Biochemist: The target is a sulfurtransferase, with this sequence: MNSDLFDKEGFLTNIENWTPELAEDIATQESITLTAEHWALIELARDYYQTFDISPEMRPLVKQVKLKLGDKKGKSLYLLTLFPGSPAKLISKIAGLPKPPNCI

The starting design is a nanobody: QVQLVESGGGLVQAGGSLRLSCAASRYKLSVYNVAWFRRAPGKEREFVAAIRASGGSTYYADSVKGRFTISRDHAKNTVSLQMNSLRPEDTAVYYCAISLFPGDVTSAEGFQYWGQGTRVTVSA

The predicted pose of the binder on its target:
Amino acid sequence: MNSDLFDKEGFLTNIENWTPELAEDIATQESITLTAEHWALIELARDYYQTFDISPEMRPLVKQVKLKLGDKKGKSLYLLTLFPGSPAKLISKIAGLPKPPNCI
Amino acid sequence: QVQLVESGGGLVQAGGSLRLSCAASRYKLSVYNVAWFRRAPGKEREFVAAIRASGGSTYYADSVKGRFTISRDHAKNTVSLQMNSLRPEDTAVYYCAISLFPGDVTSAEGFQYWGQGTRVTVSA
């Protein structure tokens, strides 16, 4: 992975350099194998960013999942199952988006 | 929000040609897998053609192979479906769909963003 593309925390510095292949590389470094369900969440996060010019925090992300993918999936536990630890942070990192606000 | 707009539909005689276009505002289509599906009156939606983001691999339903060609125009941020040798059974509403990772690009369930459709009518 080209280290010039990423900041010290592993976030892509230029969103225009993102590709699905790069997302796979980032996910592998986070020990995550991307399934169709992971990609659906990555798509939602990118759509959110393109709409609002800000990476989604956990609450807005859960809301978007509920609206787009249904009540069953629109829950924090679902996101934690797919992206353990910090789902909003991991999703934005893998999606090539900036670190979400108020995210450690 | 995602906005995909299909265009290029219309009425054409059998044996004729049409070129459909799928355009996106706000989305760089080059990173998406893009597929065309169609729905004929009284029938279920069926796969027509797809082009993957990575490598640009193309896929076609058996019923359209050799007649339809899917392609990208990166400068215009569009994906087109060139439809040649049209037949009355090609009459349908044609939908553009996109996904970052649809898995099987021939399955509608892999796509969560869809256009409104463009109508193609092929007269005998």

How does it sit?

Structural biologist: The structures are predictions, and every change in binding comes from a computational assessment of them, with nothing measured. Numbering is sequential along each chain.

The nanobody covers a largely helical surface. In CDR3, Leu100 and Phe101 lie against the target's Trp39, while Ser99, Gln112 and the Leu100 backbone hydrogen-bond to its Glu43. CDR1 meets target Trp18, Pro20, Asp47 and Gln50, CDR2 reaches Glu21, and the nanobody's first two residues make backbone hydrogen bonds to Thr51 and Asp47.

Biochemist: With that as the working design, what does Ser99Thr do?

Structural biologist: Ser99 hydrogen-bonds to target Glu43, and the edit leaves predicted affinity about the same. Threonine keeps that bond, presumably because it also has a hydroxyl, though binder Tyr113 loses contact with target Lys68. The working design keeps serine.

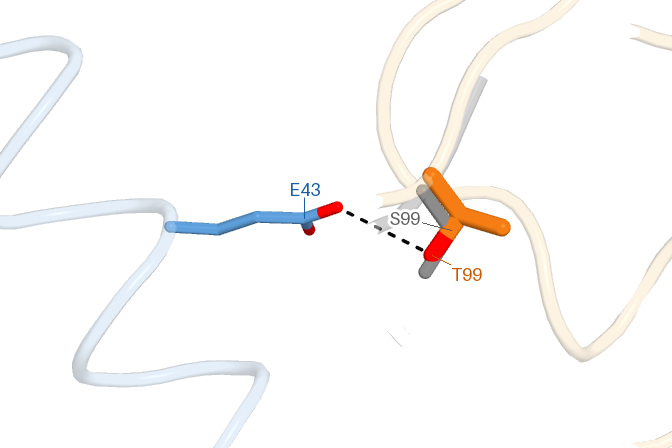
Ser99Thr beside target Glu43, with the old side chain gray, the new one orange and target residues blue. Only one of the repeated predictions is pictured each time, with dashes for its possible hydrogen bonds; the description keeps to bonds found in a majority of the models.

Biochemist: What about Ser54Asp, in CDR2?

Structural biologist: The serine hydrogen-bonds to target Glu21. Predicted binding is much weaker, and the mutant has no reliable pose. A carboxylate next to that glutamate would probably be repelled.

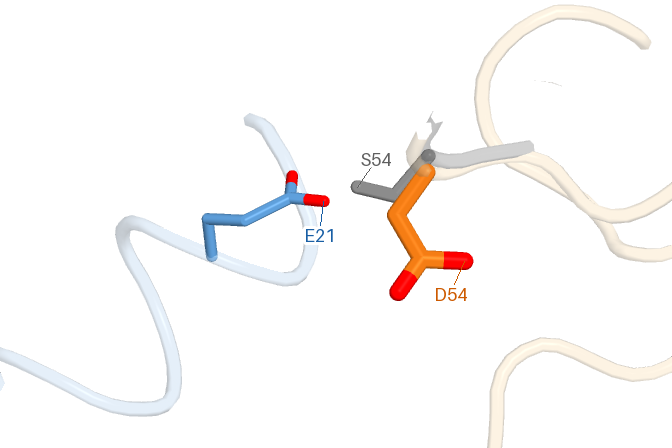
Ser54Asp laid onto the earlier pose, near target Glu21.

Biochemist: And Ser54Trp?

Structural biologist: This replaces the same partner of Glu21, and predicted affinity falls sharply. The nanobody cannot be placed with confidence. Tryptophan is uncharged, so its bulk or the missing hydroxyl may be responsible.

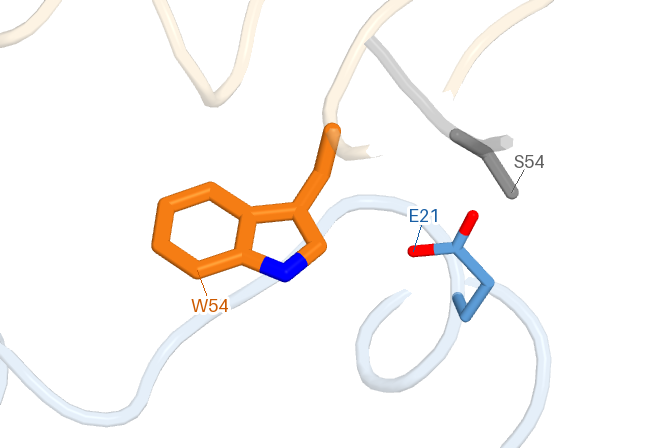
Ser54Trp overlaid on the earlier pose, with target Glu21.

Biochemist: How do Leu100Lys and Phe101Arg fare together?

Structural biologist: Leu100 rests against target Trp18, Trp39 and Glu43, and Phe101 against Ala36 and Trp39. The pair gives far weaker predicted binding, with no dependable pose. Despite the acidic residues nearby, this patch seems to need nonpolar side chains, although the two edits cannot be separated here.

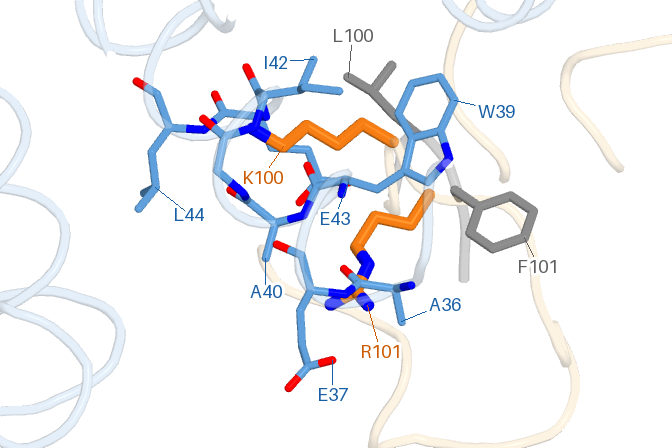
Leu100Lys and Phe101Arg on the earlier pose, with target residues including Ala36, Trp39 and Glu43.

Biochemist: What happens with Arg26Tyr, in CDR1?

Structural biologist: Arg26 hydrogen-bonds to target Gln50 through its own backbone and also bonds to that residue's backbone. Predicted affinity falls. The mutant's placement is uncertain, but tyrosine may be unable to mimic arginine's flexible reach to the target backbone.

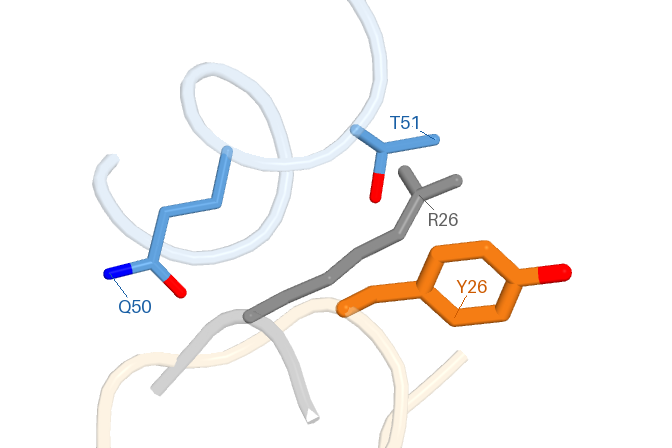
Arg26Tyr with target Gln50 and Thr51.

Biochemist: Back in CDR3, what about Gln112Asn?

Structural biologist: Gln112 touches target Ala40 and hydrogen-bonds to its backbone and to Glu43. Predicted binding is stronger, so this becomes the working design. Asparagine retains only the Glu43 bond, and the backbone bonds from binder Gln1 and Val2 also disappear. The shorter amide might fit more easily, but the contacts don't explain the gain.

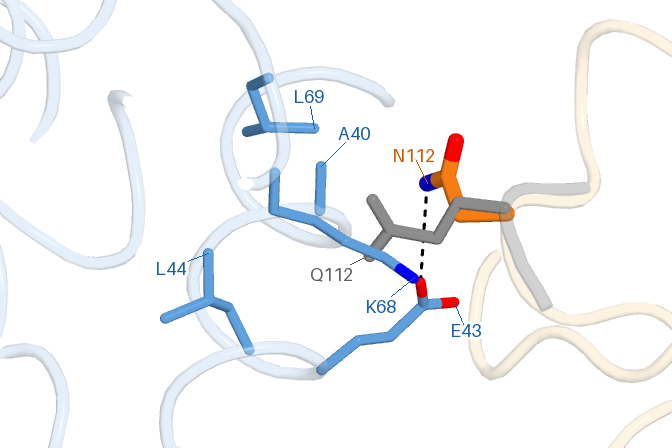
Gln112Asn among target Ala40, Glu43, Leu44, Lys68 and Leu69.

Biochemist: Suppose Asn33Asp and Leu100Ile are added to that.

Structural biologist: Asn33, in CDR1, has no lasting target contact, whereas Leu100 lies against target Trp18, Trp39 and Glu43. There is a large fall in predicted affinity, and no trustworthy pose emerges. This mutant alone cannot tell us which edit matters.

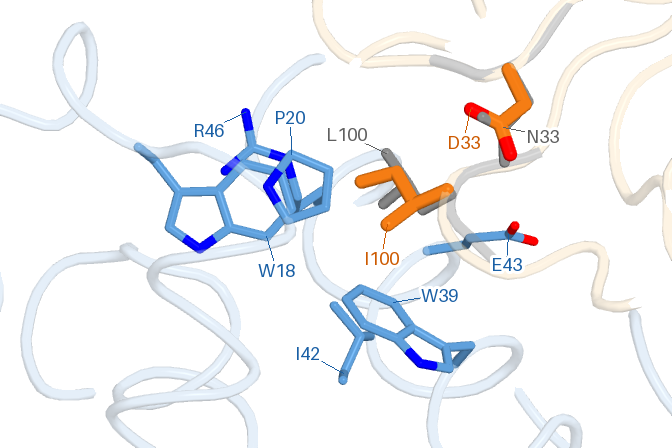
Asn33Asp and Leu100Ile laid onto the earlier pose, with target residues including Trp18, Trp39 and Glu43.

Biochemist: And Leu100Ile by itself?

Structural biologist: Only the leucine against the two target tryptophans changes, and predicted binding is again far weaker. The pose is unresolved, but this edit suffices for a large loss without Asn33Asp. Isoleucine is just as large and nonpolar but branches closer to the backbone, which suggests that shape matters here.

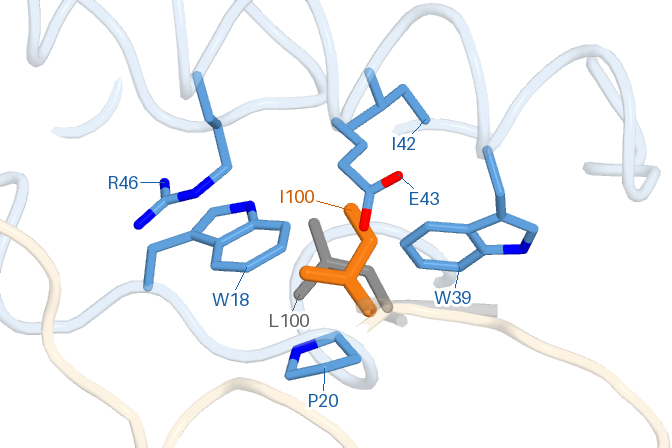
Leu100Ile with nearby target residues, including Trp18, Trp39 and Glu43.

Biochemist: What does Ser54Lys do?

Structural biologist: It removes the hydroxyl that bonds to target Glu21, and predicted affinity falls. Lysine lies against the glutamate without forming a salt bridge. Taken with aspartate and tryptophan, this suggests that a small hydrogen-bonding group suits the position better than charge or bulk.

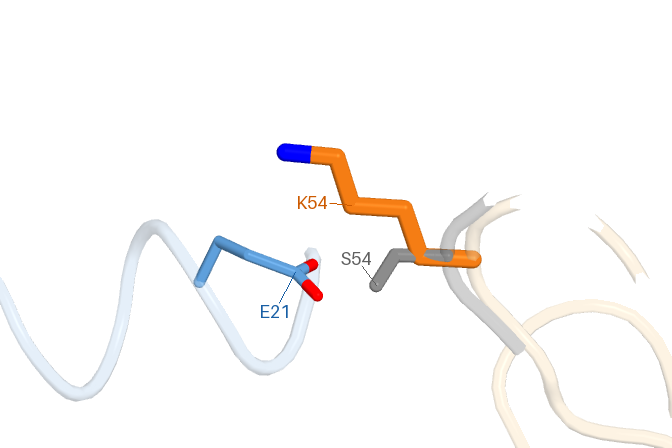
Ser54Lys next to target Glu21.

Biochemist: How about Ser99Thr together with Asn112Met?

Structural biologist: Both existing residues hydrogen-bond to target Glu43. Predicted affinity rises, and both edits enter the working design. Thr99 holds its bond, while Met112 settles against target Ala40 and Leu44. Binder Gln1 and Val2 regain their backbone bonds, and Tyr113 loses target Lys68. Since Ser99Thr alone was neutral earlier, methionine covering a nonpolar patch is the likelier cause, though the edits could cooperate.

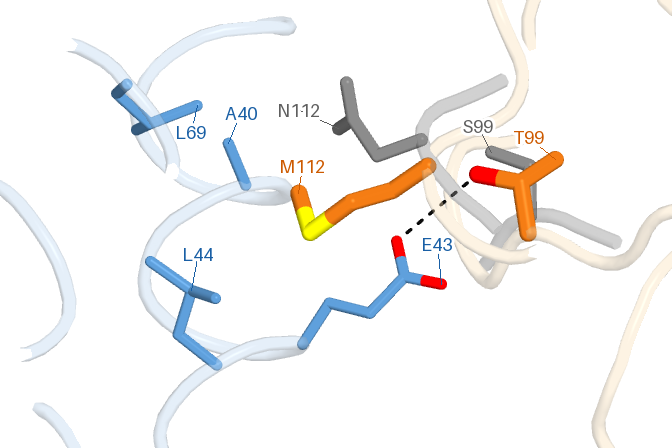
Ser99Thr and Asn112Met with target Ala40, Glu43, Leu44 and Leu69.

Biochemist: What comes of Ser107Arg?

Structural biologist: This CDR3 serine has no consistent contact with the target. Predicted binding is essentially unchanged, so serine stays. Arginine finds no steady partner either, and a new salt bridge between binder Lys28 and target Glu16 brings no evident benefit.

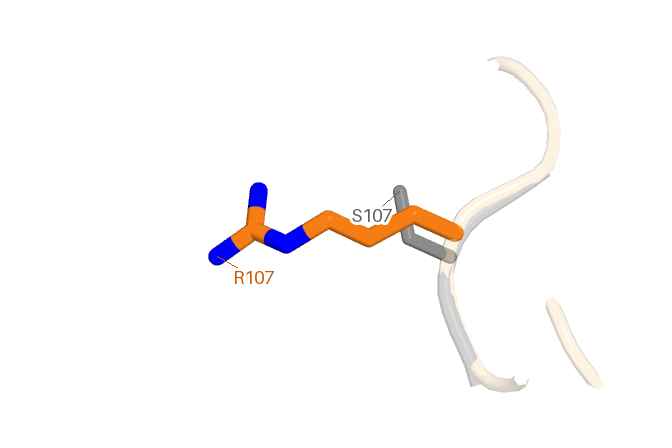
Ser107Arg, with no target residue close enough to draw.

Biochemist: How does Leu100Phe fare?

Structural biologist: Leu100 nestles against target Trp18, Trp39 and Glu43, with its backbone bonded to that glutamate. Predicted affinity falls steeply, and the mutant has no convincing placement. The ring may be too bulky or rigid for the space, so, as with isoleucine, being nonpolar appears insufficient.

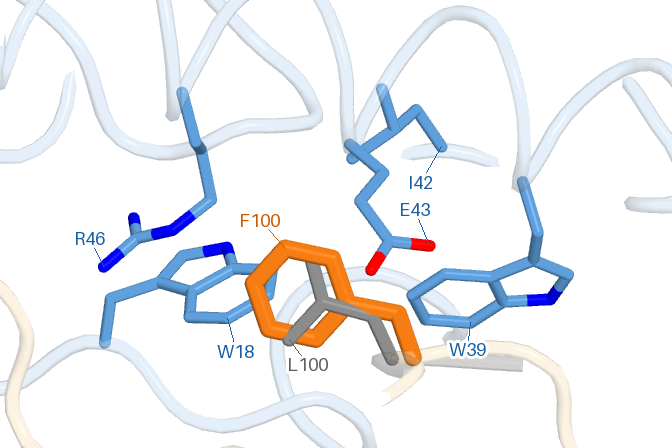
Leu100Phe laid onto the earlier pose, with target Trp18, Trp39, Ile42, Glu43 and Arg46.

Biochemist: And Gly110Asn, in the same loop?

Structural biologist: Gly110 lacks a steady target contact. The mutant has stronger predicted binding and becomes the working design. Asparagine adds no contact that would account for this. It might restrict the loop's flexibility, but that is conjecture.

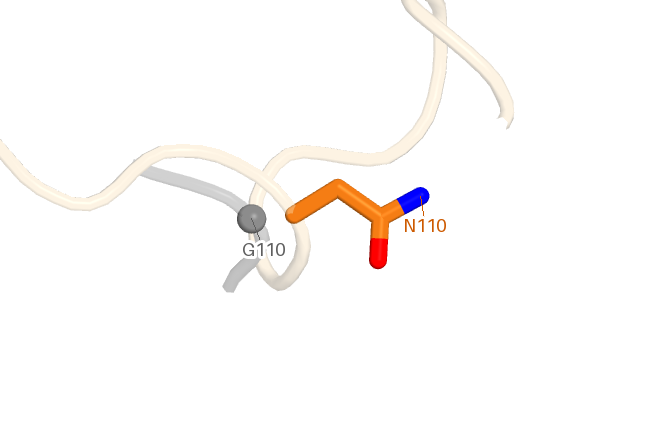
Gly110Asn, with no target residue within drawing range.

Biochemist: What about combining Ser54Asn and Tyr113Arg?

Structural biologist: Ser54 bonds to target Glu21, and Tyr113, in CDR3, leans on target Asp47. Predicted binding is weaker. Asn54 only grazes target Thr19, Pro20 and Glu21. Arg113 forms a salt bridge with Asp47 but sits near the target's positive Lys68. Binder Arg26 gains a salt bridge to target Asp53, while Gln1 and Val2 lose their backbone bonds. Lost hydrogen bonds and repulsion may outweigh the new bridges, but neither edit can be singled out.

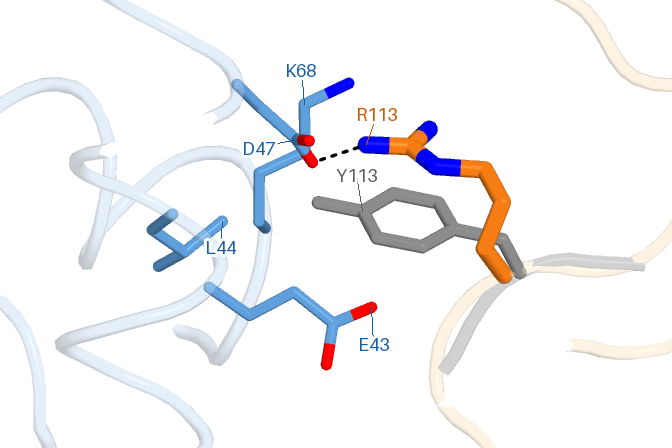
Tyr113Arg with target Glu43, Leu44, Asp47 and Lys68.

Biochemist: What does Tyr113Ala do?

Structural biologist: It takes away the ring resting on target Asp47, and predicted binding becomes much weaker. Alanine holds no lasting contact, and the effect spreads: binder Tyr27 no longer lies against Asp47, and Met112 loses target Ala40. The tyrosine probably braces its neighbours as well as touching the target.

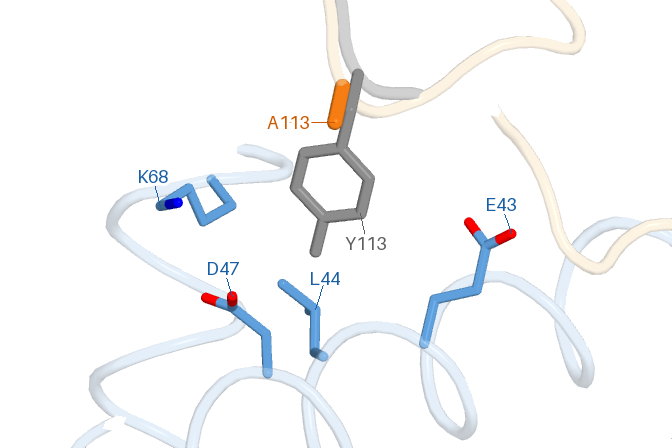
Tyr113Ala near target Glu43, Leu44, Asp47 and Lys68.

Biochemist: And Phe101Ile?

Structural biologist: Phe101 covers target Ala36 and Trp39. The edit brings a large fall in predicted affinity. Isoleucine touches the same residues, though binder Tyr27 stops resting on target Asp47, so the contacts explain little of the loss. A broad aromatic ring may fit against the tryptophan better than a smaller, branched side chain.

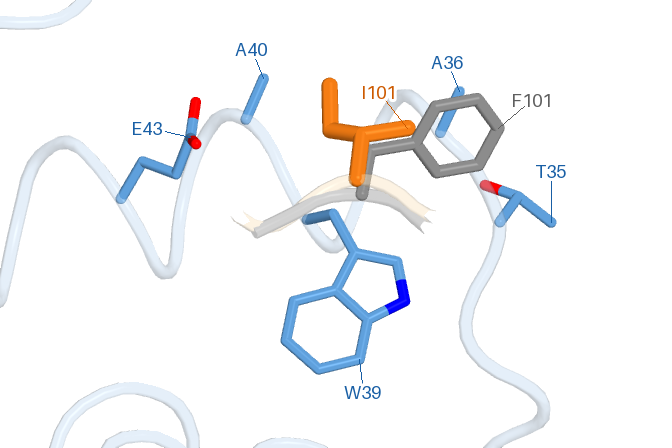
Phe101Ile with target Thr35, Ala36, Trp39, Ala40 and Glu43.

Biochemist: Which design comes out best overall?

Structural biologist: The working design carrying Ser99Thr, Gly110Asn and Gln112Met, the last reached by way of asparagine. Its predicted binding is far stronger than the starting design's, and its interface is predicted with moderate confidence.

Its sequence is: QVQLVESGGGLVQAGGSLRLSCAASRYKLSVYNVAWFRRAPGKEREFVAAIRASGGSTYYADSVKGRFTISRDHAKNTVSLQMNSLRPEDTAVYYCAITLFPGDVTSAENFMYWGQGTRVTVSA

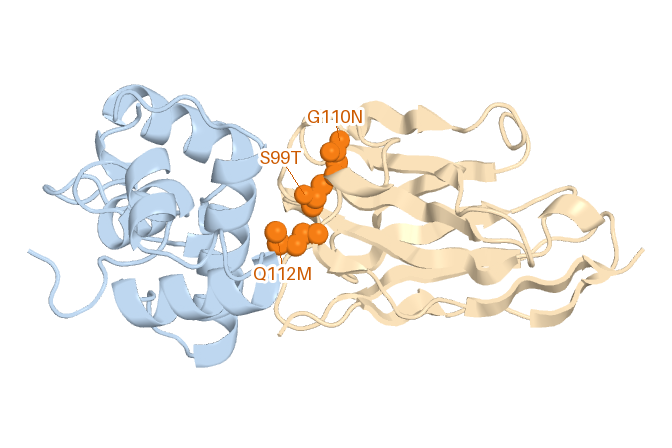
The whole final complex, with the target pale blue, the binder pale orange and the side chains that differ from the start as orange spheres.

Biochemist: So what does this target want from a binder?

Structural biologist: The predictions favor a closely fitted nonpolar core from CDR3, with leucine at 100 against target Trp18 and Trp39, phenylalanine at 101 over Ala36 and Trp39, and tyrosine at 113 against Asp47. Methionine at 112 appears to suit target Ala40 and Leu44, at least alongside Thr99.

Around that core they favor small hydroxyl side chains facing the target's glutamates: serine at 54 for Glu21, and serine or threonine at 99 for Glu43. They also prefer arginine to tyrosine at 26, by the backbone of target Gln50, and asparagine to glycine at 110, for no visible contact reason.

They argue against charge or bulk at 54, shrinking 113 to alanine, and replacing Leu100 or Phe101, even with the nonpolar alternatives tried. A new salt bridge is not enough to expect stronger binding, since neither mutant that gains one improves on the working design.